Biochemist: The target is an addiction module protein from Lysobacter: MSYFNTLPNAADPHLLTAIIRTAKEECEHATWEELEPVLAEAWEDLRGADEPSWDLVVDEIQQASLATARNEPN

The starting nanobody is: QVQLQESGGGLVQAGGSLRLSCAASGSTFRIIFFGWYRQAPGKEREQVAGILGRGITLYADSVKGRFTISRDNDTVYLQMNSLKPEDTAVYYCAAYIVRGGGSGRNPSYWGQGTQVTVSS

Structure prediction before any mutation:
Amino acid sequence: MSYFNTLPNAADPHLLTAIIRTAKEECEHATWEELEPVLAEAWEDLRGADEPSWDLVVDEIQQASLATARNEPN
Amino acid sequence: QVQLQESGGGLVQAGGSLRLSCAASGSTFRIIFFGWYRQAPGKEREQVAGILGRGITLYADSVKGRFTISRDNDTVYLQMNSLKPEDTAVYYCAAYIVRGGGSGRNPSYWGQGTQVTVSS
Repeated sequence: MSYFNTLPNAADPHLLTAIIRTAKEECEHATWEELEPVLAEAWEDLRGADEPSWDLVVDEIQQASLATARNEPN
Repeated sequence: QVQLQESGGGLVQAGGSLRLSCAASGSTFRIIFFGWYRQAPGKEREQVAGILGRGITLYADSVKGRFTISRDNDTVYLQMNSLKPEDTAVYYCAAYIVRGGGSGRNPSYWGQGTQVTVSS
């Protein structure tokens, strides 16, 4: 286990942030059920072939998109 | 039904600039994503730029620093600076939307394209 490198091409942090921010903004106007298919399509279109598919990230994205985050320094 | 109409293409000398526009019209849908794509003769269509939500932007490496995508409601723009002959292509806009009721896969719409020709 300690010799197993993490995937060198994990999810693009920029894409991940973009999807989460978009989902947070759009949940004020649509349900997750309405948004998820559109976000999935955008993810699959924009990700690299060796990056995680939507099925592997959707639960984390949904969780992050519904969180009320106050992660300010100080 | 949503329709996309590109405009602003044309002939420009290398080093010049163009600004493309794409206006969405039609039924009341909310557009989650706009993208600009291009296809040169004999080549596969490639992603150029995308804008998620109201301002999260993504760019192909070949255009970073030269192209800027922006959005105003249901209109998306591509400002193209420092153009090179290799940027010559038909440019397409695409939009992904949120559909109410029976949300299916793949509600994307495409424009018919606008030609950009960059002469050396």

Structural biologist: Every structure and binding outcome here comes from prediction, not measurement.

Biochemist: Numbering sequentially along each chain, the first variant changes the binder's Arg30 to Lys, Gly53 to Gln, Thr57 to Ile and Gly100 to Asn. What happens?

Structural biologist: Arg30, in CDR1, forms a salt bridge with target Glu26 and rests against His29. The glycines only graze the target, and Thr57 has no steady contact. Computed binding goes down. No reliable pose emerges, and no single mutation can be blamed.

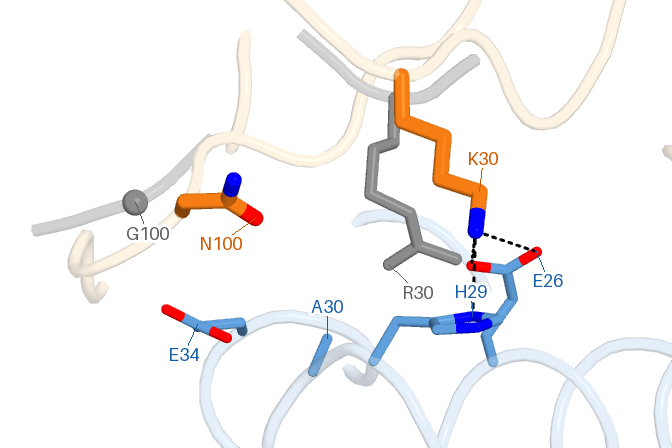
Arg30 to Lys and Gly100 to Asn near target Glu26, His29 and Glu34, with old side chains gray, new ones orange and target residues blue. Here and below, any dashes link polar atoms that lie close in one sampled model; the text goes by what most predictions agree on, which may be fewer bonds.

Biochemist: What about Phe33 to Glu alone?

Structural biologist: This CDR1 ring lies against target Leu46. The mutation is predicted to be harmful. The pose becomes uncertain, plausibly because a charge suits that greasy neighbor poorly.

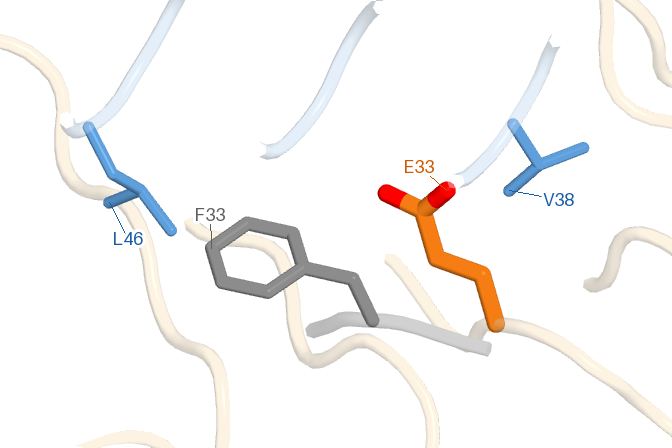
Phe33 to Glu, with target Val38 and Leu46.

Biochemist: And Leu58 to Lys?

Structural biologist: Leu58, in CDR2, also touches target Leu46. Predicted affinity rises sharply, making this the parent sequence. Lysine keeps that contact and hydrogen-bonds to Leu46's backbone, probably benefiting from a greasy stem with a polar tip. The binder's Phe33 also gains target Ala42 and Asp45, and its Gln47 bonds to Asp45's backbone.

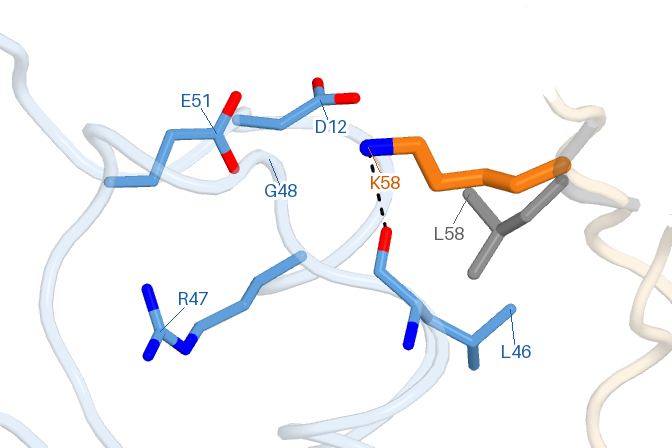
Leu58 to Lys, with the old binder overlaid on the new pose, near target Leu46 and Arg47.

Biochemist: How does Val98 to Tyr fare?

Structural biologist: Val98, in CDR3, nestles against target Leu35 and Val38. The variant is expected to be a much weaker binder. Tyrosine reaches target Ala30 and hydrogen-bonds to Glu26 but loses Val38, suggesting that a compact side chain fits better.

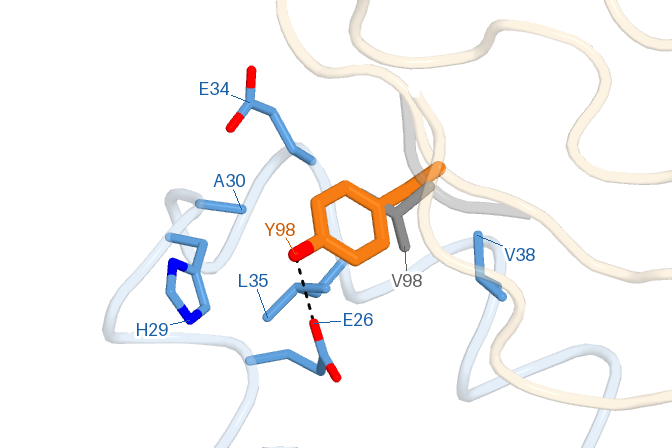
Val98 to Tyr among target Glu26, Ala30, Leu35 and Val38.

Biochemist: What does Pro107 to Tyr do?

Structural biologist: This CDR3 proline meets target Val38 and Glu41. Computed binding goes up, and the mutation joins the parent sequence. Tyrosine covers target Pro37 and Val38, a nonpolar surface that likely suits a broad ring. The binder's Lys58 shifts its backbone hydrogen bond from target Leu46 to Asp45.

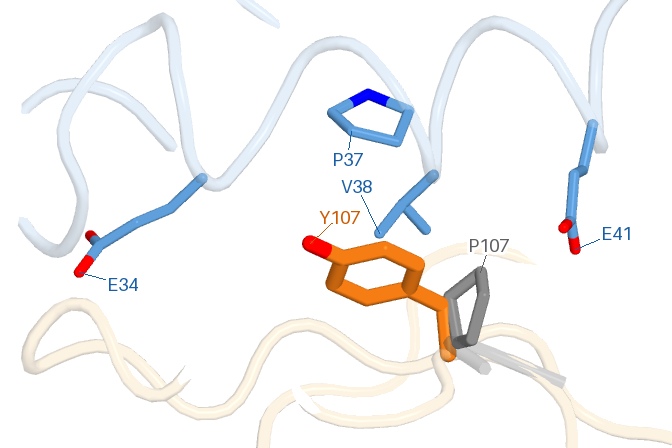
Pro107 to Tyr beside target Pro37, Val38 and Glu41.

Biochemist: Suppose we combine Arg30 to Lys, Leu52 to Trp, Gly102 to Asp and Tyr107 to Val?

Structural biologist: Leu52, in CDR2, touches target Ala18, Ile19 and Leu46. Arg30 holds target Glu26, Tyr107 covers Pro37 and Val38, and Gly102 has no steady partner. Predicted affinity falls steeply. No dependable pose remains; tryptophan may crowd its site, but that mutation isn't isolated.

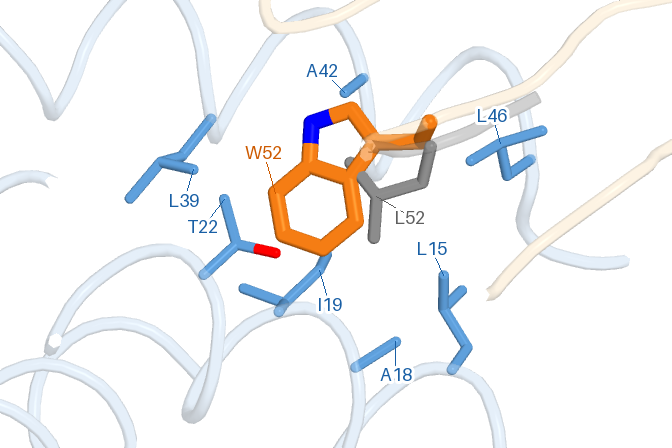
Leu52 to Trp among target Ala18, Ile19 and Leu46.

Biochemist: And Phe33 to Val, Ile56 to Leu, Ile97 to Ser and Gly102 to His?

Structural biologist: Phe33 spans target Ala42, Asp45 and Leu46, while Ile56, in CDR2, meets His14, Leu15 and Ala18. The other two make little or no contact. The set is computed to be very unfavorable. Leu56 keeps the same partners, but Val33 retains only Ala42, and Lys58 loses its bond to Asp45. Losing the ring may contribute.

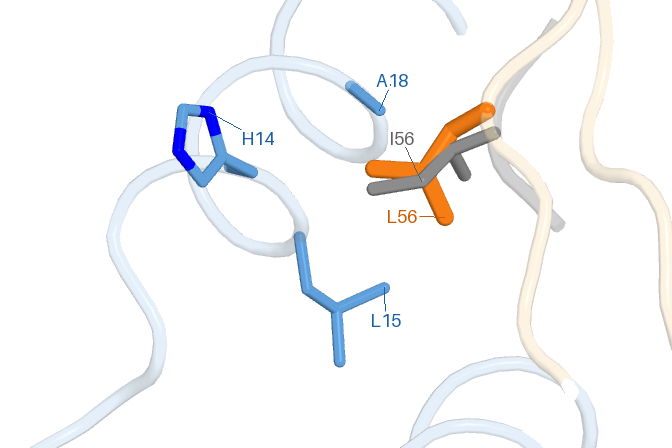
Ile56 to Leu against target His14, Leu15 and Ala18.

Biochemist: What of Val98 to Tyr, now with Tyr107 present?

Structural biologist: Valine still sits against target Leu35 and Val38. Computed binding again drops a long way. Tyrosine once more trades Val38 for Glu26 and Ala30, so the new hydrogen bond apparently cannot replace the original fit.

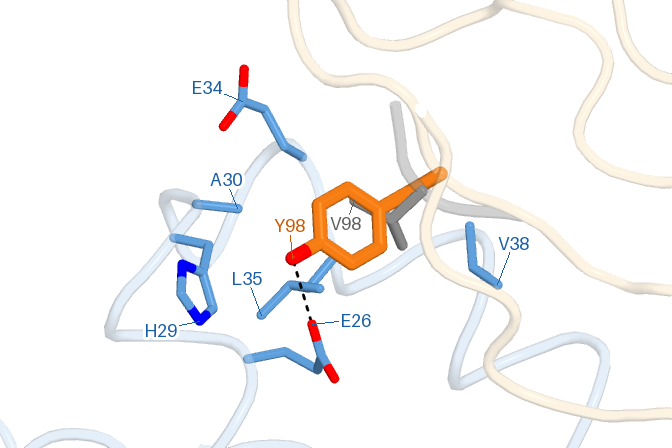
Val98 to Tyr, with target Glu26, Leu35 and Val38.

Biochemist: Take Ile32 to Val, Phe33 to Ser, Val98 to Tyr and Tyr107 to Arg together.

Structural biologist: Ile32, in CDR1, touches target Thr22, Glu26 and Val38. Val98 and Tyr107 share Val38, and Phe33 reaches Leu46. A far weaker binder is expected. Its placement is uncertain, perhaps because so much nonpolar packing changes at once.

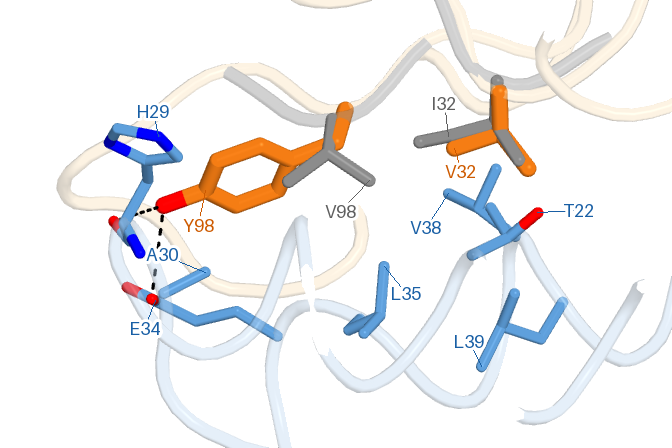
Val98 to Tyr and Ile32 to Val near target Thr22, Leu35 and Val38.

Biochemist: How about Ile32 to Leu, Leu52 to Met, Gly102 to Thr and Tyr107 to Phe?

Structural biologist: Ile32 and Tyr107 flank target Val38, Leu52 meets Ala18, Ile19 and Leu46, and Gly102 is free. These are predicted to be very harmful together. Without a trustworthy pose the cause is unclear, though greasiness alone seems insufficient.

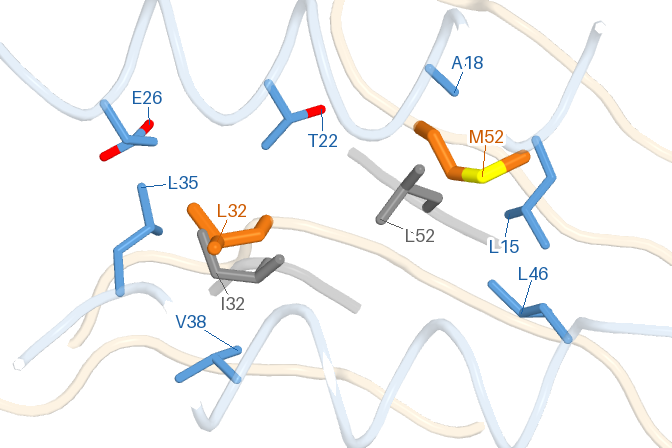
Leu52 to Met and Ile32 to Leu near target Ala18, Val38 and Leu46.

Biochemist: And Arg105 to Lys?

Structural biologist: This CDR3 arginine has no lasting target contact. The swap is predicted to be harmless but no improvement, so it isn't kept. Lysine likewise finds no partner.

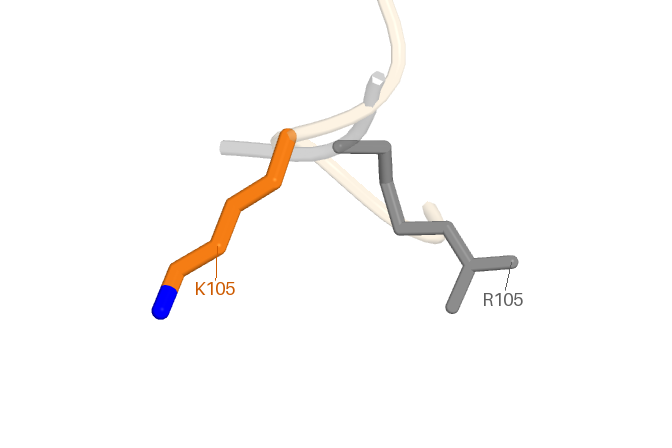
Arg105 to Lys, with no target residue close enough to draw.

Biochemist: What comes of Arg30 to Thr, Ile32 to Met, Phe33 to Thr and Ile97 to Thr?

Structural biologist: The CDR1 trio contacts target residues from Thr22 to Leu46, while Ile97 just brushes Val38. Predicted affinity falls heavily. The pose is unresolved, possibly reflecting the combined loss of a salt bridge and an aromatic ring.

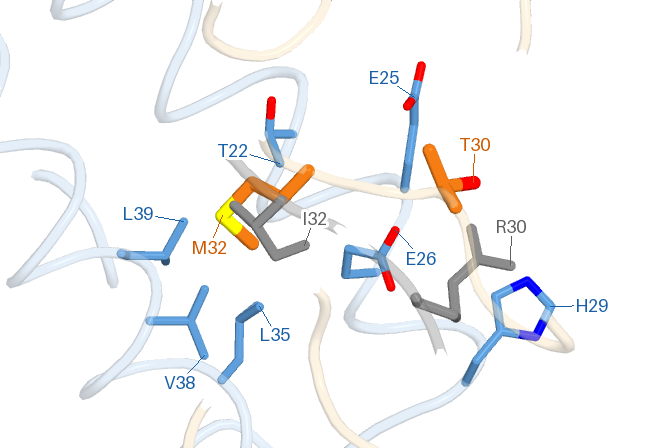
Ile32 to Met and Arg30 to Thr near target Glu26, His29 and Val38.

Biochemist: Now Ile32 to Val, Phe33 to Ser, Gly100 to Ile and Ser103 to Asn?

Structural biologist: Ile32 and Phe33 hold the contacts already described, Gly100 skims target His29 and Glu34, and Ser103 has no steady partner. The combination is computed to be unfavorable. Ile100 gains packing with His29, but Val32 keeps only Val38 and Ser33 scarcely reaches Ala42. The smaller CDR1 side chains probably leave gaps.

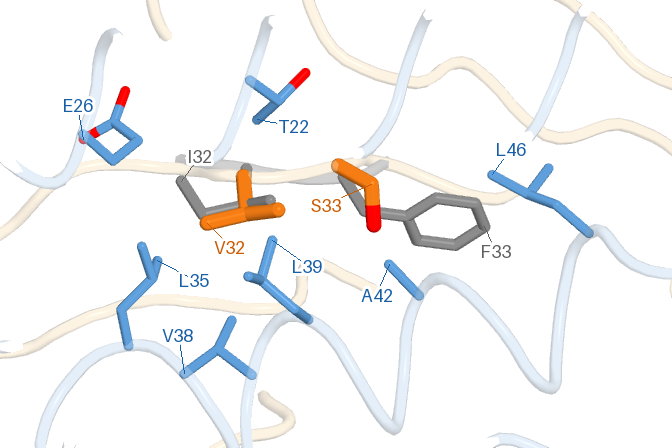
Ile32 to Val and Phe33 to Ser, with target Thr22, Val38, Ala42 and Leu46.

Biochemist: Does Ile97 to Val matter?

Structural biologist: Ile97, in CDR3, only brushes target Val38. Computed binding holds about level, and the parent sequence stays. Valine makes the same marginal contact, so the missing carbon presumably matters little.

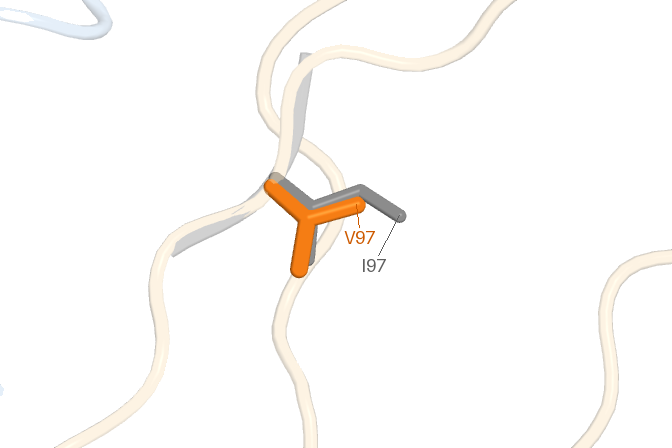
Ile97 to Val, with no target residue near enough to show.

Biochemist: And Ile56 to Tyr, Ile97 to Leu, Gly100 to Asp and Gly101 to Leu?

Structural biologist: Ile56 meets target His14, Leu15 and Ala18, Gly101's backbone hydrogen-bonds to Glu34, and the others make glancing contacts. The variant is expected to be a stronger binder, and all four mutations enter the parent sequence. Tyr56 keeps its neighbors, adds target Leu46 and hydrogen-bonds to Asp12. Leu97 stays marginal, while Asp100 and Leu101 have no steady contacts. Tyr56 is the likeliest contributor, though it isn't tested alone.

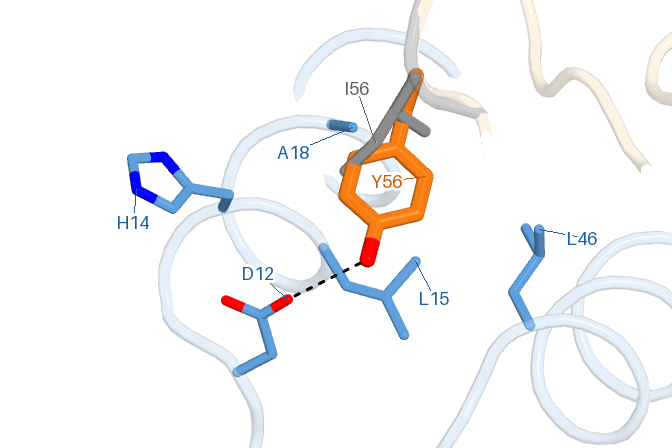
Ile56 to Tyr with target Asp12, His14, Leu15, Ala18 and Leu46.

Biochemist: What about Gly55 to Asp?

Structural biologist: This CDR2 glycine makes no regular contact. Predicted affinity is essentially unchanged, so the mutation is left out. Aspartate forms a salt bridge with target Arg21, but the contacts don't explain why that brings no gain.

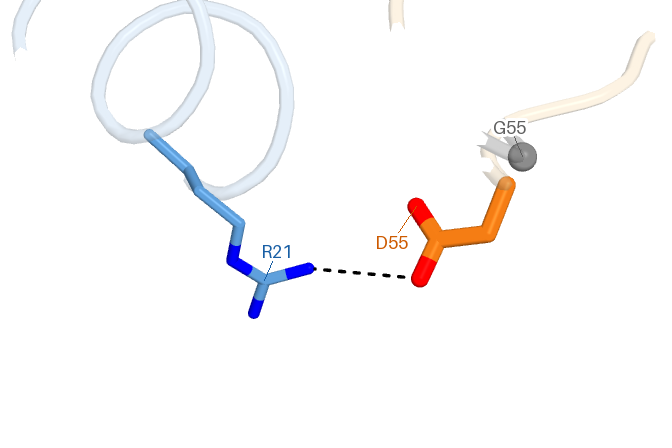
Gly55 to Asp beside target Arg21.

Biochemist: And Leu52 to Tyr, Arg54 to Tyr, Tyr56 to Met and Gly102 to Arg?

Structural biologist: Leu52 touches target Ala18, Ile19 and Leu46, Arg54 sits near the like-charged Arg21, Tyr56 bonds to Asp12, and Gly102 grazes Glu34. Computed binding goes down. Tyr52 and Tyr54 hydrogen-bond to target Asp45 and Glu25 respectively, but position 52 leaves Ala18 and Ile19, Met56 loses Asp12 and His14, and Phe33 slips off Asp45 and Leu46. Those losses may outweigh the new bonds.

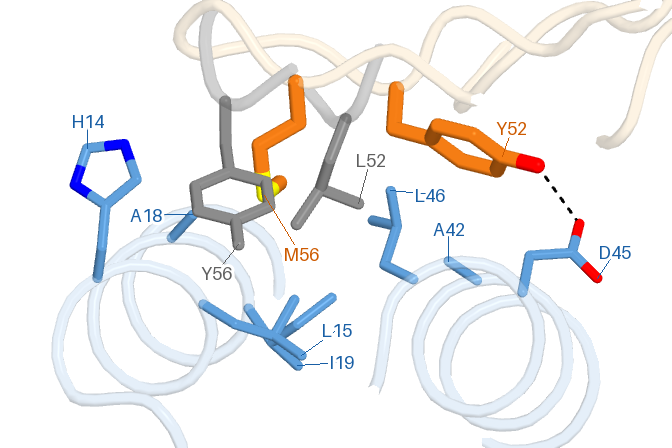
Tyr56 to Met and Leu52 to Tyr near target His14, Ala18, Asp45 and Leu46.

Biochemist: Which design comes out best?

Structural biologist: The one carrying Tyr56, Lys58, Leu97, Asp100, Leu101 and Tyr107, which is expected to be a much stronger binder than the start: QVQLQESGGGLVQAGGSLRLSCAASGSTFRIIFFGWYRQAPGKEREQVAGILGRGYTKYADSVKGRFTISRDNDTVYLQMNSLKPEDTAVYYCAAYLVRDLGSGRNYSYWGQGTQVTVSS

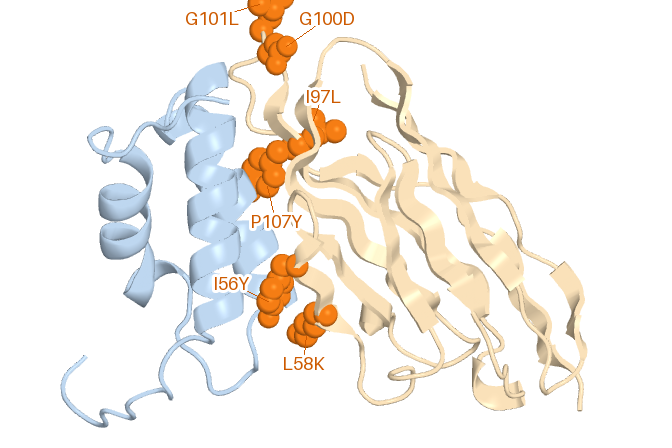
The final complex, with the target pale blue, the binder pale orange and the changed side chains as orange spheres.

Biochemist: So what does this target want?

Structural biologist: The predictions favor nonpolar packing against its helices, edged with hydrogen bonds. Single mutations support the binder's Phe33 against target Leu46, compact Val98 against Leu35 and Val38, Tyr107 over Pro37 and Val38, and long, polar-tipped Lys58 reaching the backbone around Asp45.

Combined mutations suggest, less firmly, keeping aliphatic Ile32 and Leu52, Arg30 for target Glu26, and Tyr56 for Asp12 and its neighboring helix. The binder's Tyr37 and Tyr96, never varied, both hydrogen-bond to target Asp45.

The predictions argue against an acid or small residue at binder position 33, tyrosine at 98, and changing several packing residues at once. Conservative swaps at 97 and 105, or an extra salt bridge from 55, leave computed binding about where it is.